The target is an EKC/KEOPS complex subunit from Mucoromycota.

Target sequence: MDKTITLEIPLPNERLATIAARVIEVDKELKADQVKRTIAAEGNILKVRFDCYTTKMLRVSVNSFLEYLTMVTRTMEAFQ

Starting binder sequence: EEAFEAFSKMKEKMKKLIKGGNVTEEDVFDAMREMYEEYGDSVPSDVLLEIFAIFVLKFLRYLRRKRQ

Predicted structure:
Amino acid sequence: MDKTITLEIPLPNERLATIAARVIEVDKELKADQVKRTIAAEGNILKVRFDCYTTKMLRVSVNSFLEYLTMVTRTMEAFQ
Amino acid sequence: EEAFEAFSKMKEKMKKLIKGGNVTEEDVFDAMREMYEEYGDSVPSDVLLEIFAIFVLKFLRYLRRKRQ
């Protein structure tokens, strides 16, 4: 897999980063044989890496992740 | 314990919403608000927020399948 992107996303606090990493990692998304994703929280920074065979799969995977992160963030903000 | 009860209740609410059809993001947030009012004093807030995050992501998966 030679299509790679790494995201380092500063979030408002460590609580959000930890919950987002845990929930997104364990919420099983069907991984095609063509996508690898790793996710971890380090403080308030969410670190995510994608490895894909194609640029299209990379774009789809990153967009999917960003939708998930946006919704988790909105949920956390609504019930602070 | 109350956390298991809260998880089961949220699951039940989501099942009813999806079965009714035409579920919206607003419907899901209303369900989470009801859960917060019912369990907010008995379930630690981080646990309840994690439950909410789990189900909002399941809702997004439901929407993605419906779009296809």

Every structure and every binding outcome described here is computed, read from predicted complexes and the scores of their interfaces, and none is measured.

The first variant puts leucine in place of Ala53. This residue sits on the binder's third helix, where the small alanine touches the target's Val23 and Val72. The replacement is predicted to boost binding, and the variant becomes the current lead. Leu53 keeps both contacts and adds target Thr75, while its backbone gains a hydrogen bond to target Tyr68. The likely reason is size: a larger nonpolar side chain covers more of a mostly nonpolar surface.

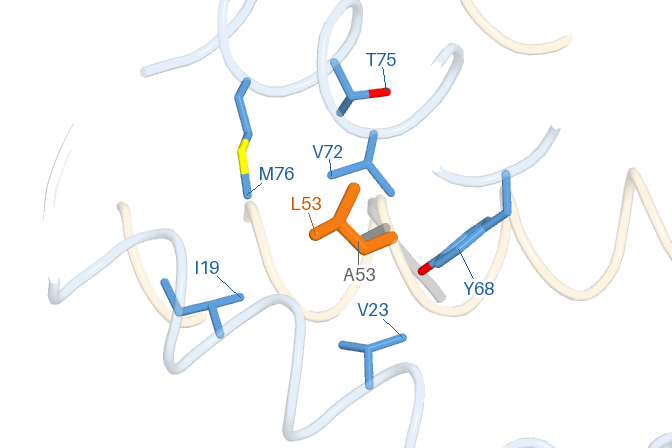
Leucine (orange) in place of Ala53 (gray), with the target's Ile19, Val23, Tyr68, Val72, Thr75 and Met76 in blue. Only one of the repeated predictions is pictured each time, with dashes for its possible hydrogen bonds; the text goes by what most predictions agree on, which may be fewer bonds.

The next variant combines isoleucine in place of Tyr36, arginine in place of Leu57 and histidine in place of Arg64. In the current lead, Tyr36 on helix 2 lies against target Phe79, Leu57 on helix 3 meets target Asp27 and Tyr68, and Arg64 makes only light contact with target Glu29 and Ser64. By the model, this variant is far less likely to bind, so the lead stays. Arg57 does form a salt bridge with target Asp27, and His64 a hydrogen bond to target Glu67, but binder residues Phe29, Met32 and Arg33 all lose target Phe79. Arg57 also comes near the target's Arg37, and that repulsion may contribute, though the three replacements are not separated.

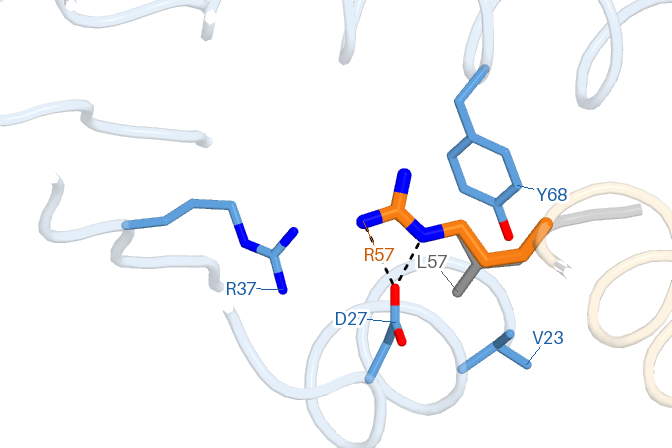
Arginine in place of Leu57, with the target's Val23, Asp27, Arg37 and Tyr68.

Now phenylalanine stands in place of Tyr36, aspartate in place of Glu50 and leucine in place of Ile54. Before the change, Tyr36 rests on target Phe79, Glu50 pairs with target Arg22, and Ile54 packs against target Val23. The modelled interaction gets weaker, and the lead is kept. Phe36 still meets Phe79 and Asp50 still pairs with Arg22, but Leu54 has no lasting contact with the target. Binder Asp46 also loses its packing on target Arg15 and Ile19, even as Arg64 gains salt bridges with target Asp27 and Glu29. The contacts do not show which replacement is responsible.

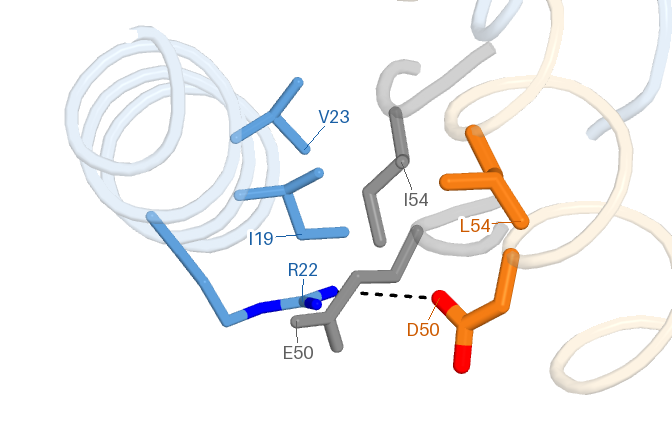
Aspartate in place of Glu50 and leucine in place of Ile54, with the target's Ile19, Arg22 and Val23.

A single replacement follows: glycine in place of Leu49, a helix 3 residue that packs on target Met76. This is expected to reduce affinity severely, and the lead does not change. The model no longer settles on a dependable arrangement of the two proteins, so there are no new contacts to interpret. Glycine removes the nonpolar side chain and tends to loosen helices, either of which could be behind the loss.

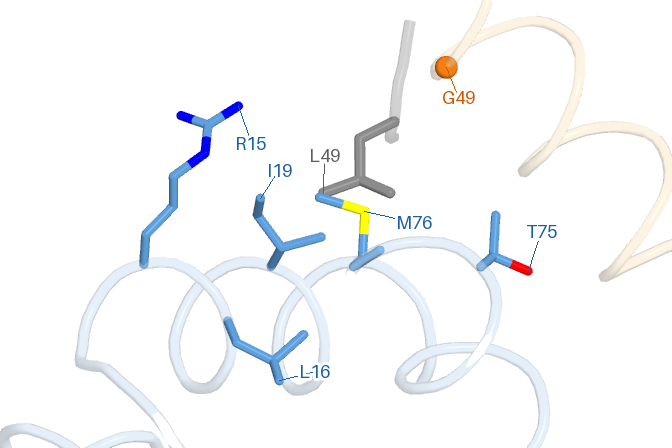
Glycine in place of Leu49, with the target's Arg15, Leu16, Ile19, Thr75 and Met76.

Threonine in place of Ile54 makes a smaller, more polar side chain at a position that packs on target Val23. Predicted binding is essentially unchanged, and the lead remains. Thr54 has only a faint contact with Val23, and binder Phe59 loses target Met71, while Arg64 gains a hydrogen bond to target Ser64. The Val23 contact made from position 54 therefore seems to contribute little.

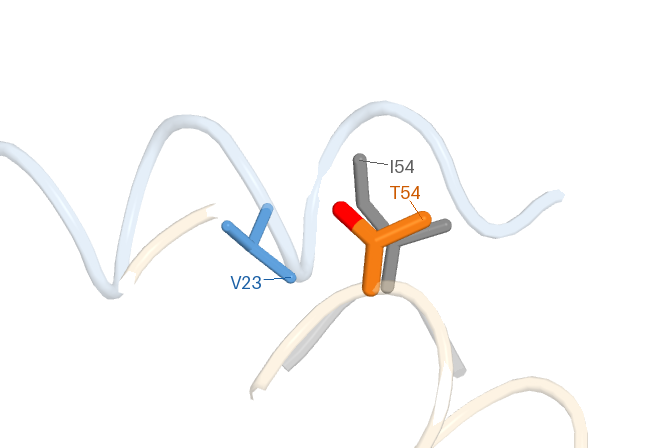
Threonine in place of Ile54, with the target's Val23.

Another variant has methionine in place of Phe52, valine in place of Leu53 and lysine in place of Arg65. Phe52 packs on target Thr75 and Phe79; Leu53 covers target Val23, Val72 and Thr75, with its backbone bonded to Tyr68; Arg65 has no steady contact with the target. The modelled interaction becomes much weaker, so the lead is retained. Met52 keeps just a trace of Thr75 and loses Phe79, Val53 holds its packing but not the backbone hydrogen bond, and Lys65 stays clear of the target. Losing an aromatic partner for Phe79 is a plausible cause, but the variant does not isolate it.

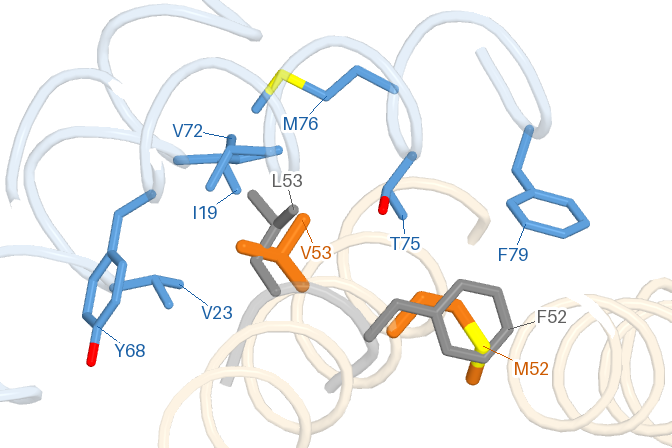
Valine in place of Leu53 and methionine in place of Phe52, with the target's Ile19, Val23, Tyr68, Val72, Thr75, Met76 and Phe79.

Two helix 3 residues shrink together: alanine in place of Val56, which touches target Tyr68 and Met71, and valine in place of Leu60, which touches target Glu67, Tyr68 and Met71. This pair is expected to enhance affinity, and the variant becomes the current lead. Ala56 keeps Met71, and Val60 keeps Tyr68 and Met71. Elsewhere on the binder, Leu57 gains target Val23 and Ile24 and Phe29 gains Ala78, although Leu53 loses its backbone hydrogen bond. Smaller side chains may let their neighbors sit better, but the two effects cannot be told apart.

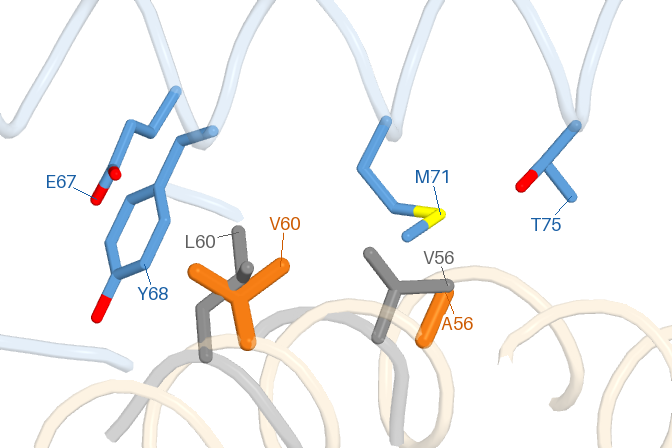
Valine in place of Leu60 and alanine in place of Val56, with the target's Glu67, Tyr68, Met71 and Thr75.

Next come glutamine in place of Leu57 and histidine in place of Arg61. Leu57 packs on target Val23, Ile24 and Tyr68; Arg61 forms a salt bridge with target Asp27 and lies on Tyr68. The variant is predicted to diminish binding greatly, and the lead stands. Gln57 hydrogen-bonds to the backbone of Val23 and keeps Tyr68 but gives up Ile24, while His61 bonds to Asp27 and packs on target Glu29. New hydrogen bonds do not appear to repay the lost nonpolar contact, though two changes are mixed here.

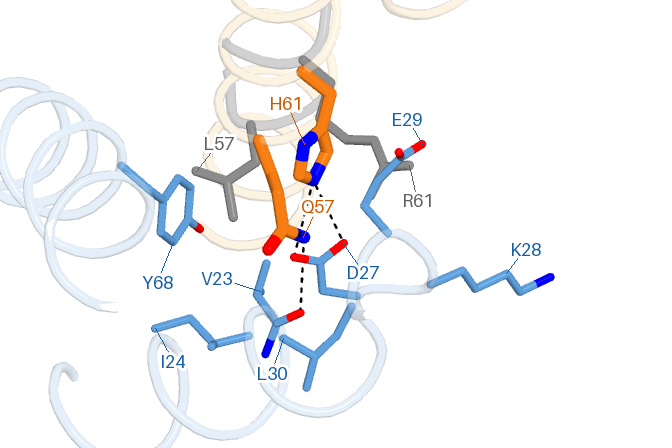
Glutamine in place of Leu57 and histidine in place of Arg61, with the target's Val23, Ile24, Asp27, Lys28, Glu29, Leu30 and Tyr68.

Alanine in place of Gly20 alters helix 1 at a point with no steady target contact. By the model, binding is about as likely as before, and the lead is unchanged. Ala20 makes no steady contact either, which fits a position away from the interface.

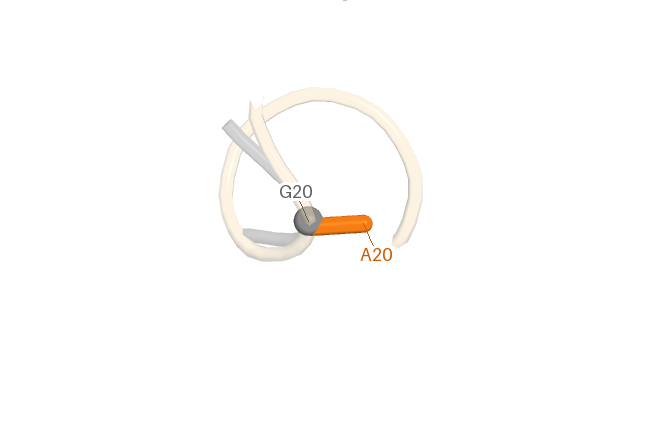
Alanine in place of Gly20, with no target residue close enough to be drawn.

Glutamine in place of Leu57 is now tried alone, against the same packing on target Val23, Ile24 and Tyr68. It is predicted to weaken binding, and the lead holds. Gln57 retains only Tyr68, while binder Phe59 gains Met71. A polar side chain probably suits this nonpolar spot poorly, and this replacement is costly without any change at Arg61.

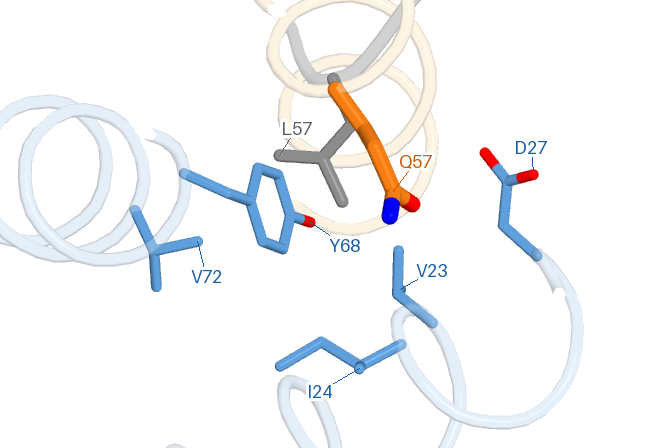
Glutamine in place of Leu57, with the target's Val23, Ile24, Asp27, Tyr68 and Val72.

The following variant has tyrosine in place of Glu50 and histidine in place of Leu53. Glu50 pairs with target Arg22 and touches Val23; Leu53 packs on target Val23, Val72, Thr75 and Met76. Affinity is expected to drop sharply, and the lead is kept. Tyr50 keeps Val23 but loses the salt bridge. His53 retains Leu53's contacts, adds Ile19 and hydrogen-bonds to the backbone of Val72. On helix 2, Phe29, Met32 and Tyr36 each lose a target contact. Placing a polar ring among nonpolar residues may be costly, but the pair is not separated.

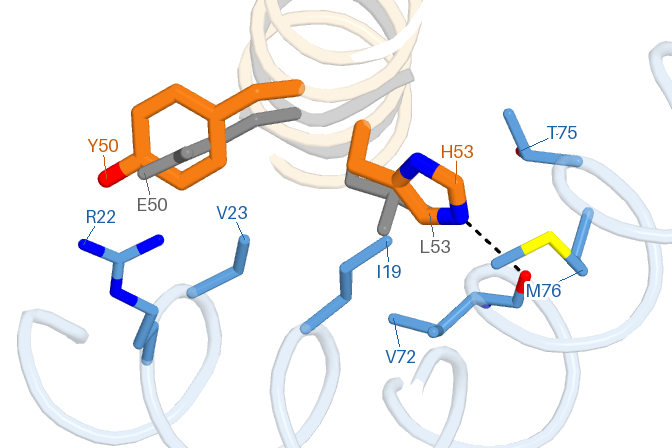
Histidine in place of Leu53 and tyrosine in place of Glu50, with the target's Ile19, Arg22, Val23, Val72, Thr75 and Met76.

Glutamine in place of Glu25, phenylalanine in place of Ile54 and methionine in place of Arg61 come together. Glu25, on helix 2, packs on target Met71 and pairs with Arg74; Ile54 packs on Val23; Arg61 pairs with Asp27 and lies on Tyr68. The variant is less likely to bind, by the model, and the lead stays. Gln25 swaps the salt bridge for a hydrogen bond, Phe54 hardly reaches Val23, and Met61 packs on Asp27, Glu29 and Tyr68. The lost charge at position 25 is one candidate cause, not a proven one.

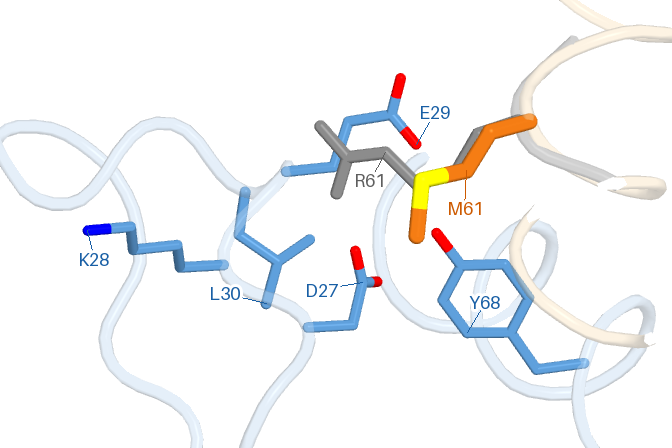
Methionine in place of Arg61, with the target's Asp27, Lys28, Glu29, Leu30 and Tyr68.

Asparagine in place of Arg61 tests that position alone, removing the side chain that pairs with target Asp27 and packs on Tyr68. The model sees no real difference, and the lead remains. Asn61 loses the salt bridge but still packs on Tyr68 and gains a hydrogen bond to it, which may compensate.

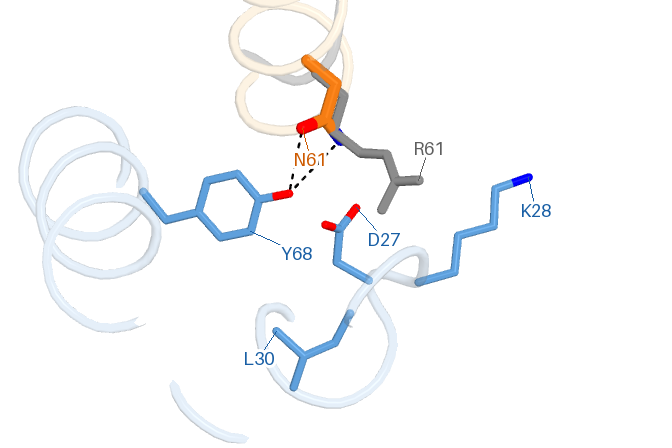
Asparagine in place of Arg61, with the target's Asp27, Lys28, Leu30 and Tyr68.

Valine in place of Leu49 trims the side chain that packs on target Met76. Predicted affinity stays about level, and the lead does not move. Val49 only grazes target Leu16 and Phe79, while binder Glu50 trades Val23 for Ile19. A smaller side chain seems acceptable here as long as it remains nonpolar.

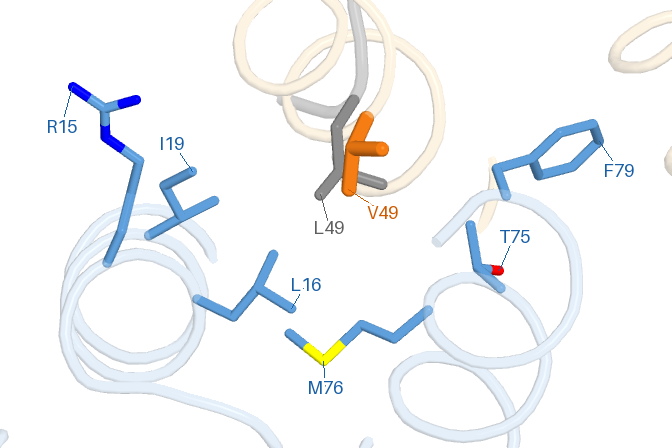
Valine in place of Leu49, with the target's Arg15, Leu16, Ile19, Thr75, Met76 and Phe79.

Tyrosine in place of Ile54, threonine in place of Leu57 and histidine in place of Arg64 form the next variant. Ile54 packs on target Val23, and Leu57 on Val23, Ile24 and Tyr68. Arg64 pairs with target Glu67, packs on Ser64 and Tyr68, and hydrogen-bonds to Ser64, including its backbone. The modelled interaction weakens, and the lead is kept. Tyr54 scarcely meets Val23; Thr57 loses Ile24 but bonds to Asp27; His64 bonds to Glu29 and Glu67 but no longer to Ser64. The smaller, more polar Thr57 may be part of the problem, though the variant cannot confirm it.

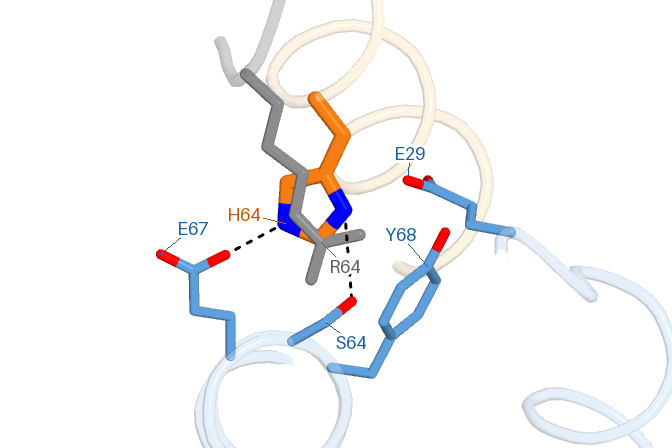
Histidine in place of Arg64, with the target's Glu29, Ser64, Glu67 and Tyr68.

Glutamine in place of Tyr36, glutamate in place of Val47 and alanine in place of Glu50 are made together. Tyr36 packs on target Phe79, Val47 has no steady target contact, and Glu50 pairs with Arg22 and touches Val23. This variant is predicted to boost binding and becomes the current lead. Gln36 barely meets Phe79, Glu47 stays free of the target, and Ala50 only brushes Ile19 and Val23. Phe59 regains Met71, but Leu49 loses Met76, so the contacts do not explain the gain.

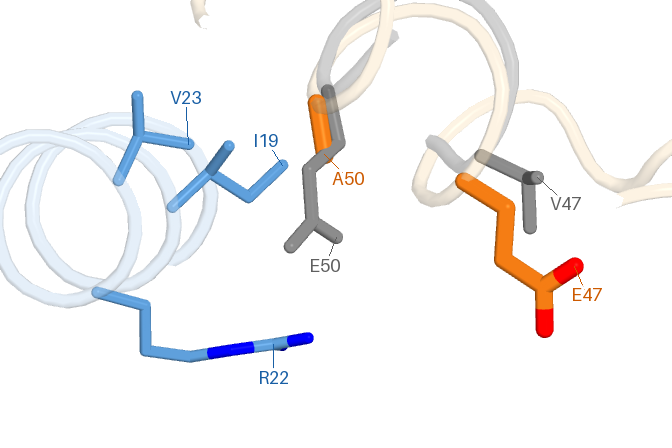
Alanine in place of Glu50 and glutamate in place of Val47, with the target's Ile19, Arg22 and Val23.

This last variant is the best overall, and its predicted binding is far stronger than the starting design's.

Final binder sequence: EEAFEAFSKMKEKMKKLIKGGNVTEEDVFDAMREMQEEYGDSVPSDELLAIFLIFALKFVRYLRRKRQ

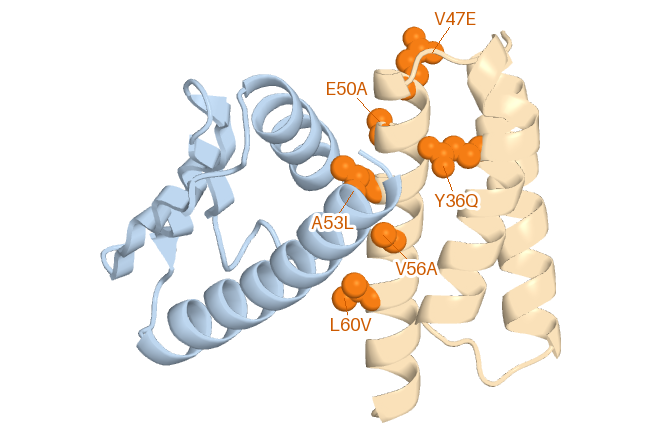
The whole final complex, target pale blue and binder pale orange, with the side chains that differ from the start as orange spheres.

For this target, the predictions favor a nonpolar core on the binder's third helix. Position 53 does best with leucine, set against target Val23, Val72, Thr75 and Met76. Position 57 also wants leucine: glutamine alone weakens predicted binding, and the variants carrying arginine or threonine there fare worse too. Position 49 accepts leucine or valine but not glycine. Phenylalanine at 29 and 52 meets target Phe79, and the one variant that changes Phe52 does badly, though in company. Alanine at 56 and valine at 60 are favored as a pair.

Around that core, charges should oppose the target's: acidic Glu25 and Asp46 face Arg74 and Arg15, while basic Arg61, Arg64 and Arg67 face Asp27, Glu29 and Glu67. Not every salt bridge is essential, since asparagine is tolerated at 61 and the best design lacks the one from position 50. Position 54 tolerates threonine. The main things to avoid are polar side chains at 57, glycine at 49 and, more tentatively, histidine at 53 or a positive charge near the target's Arg37.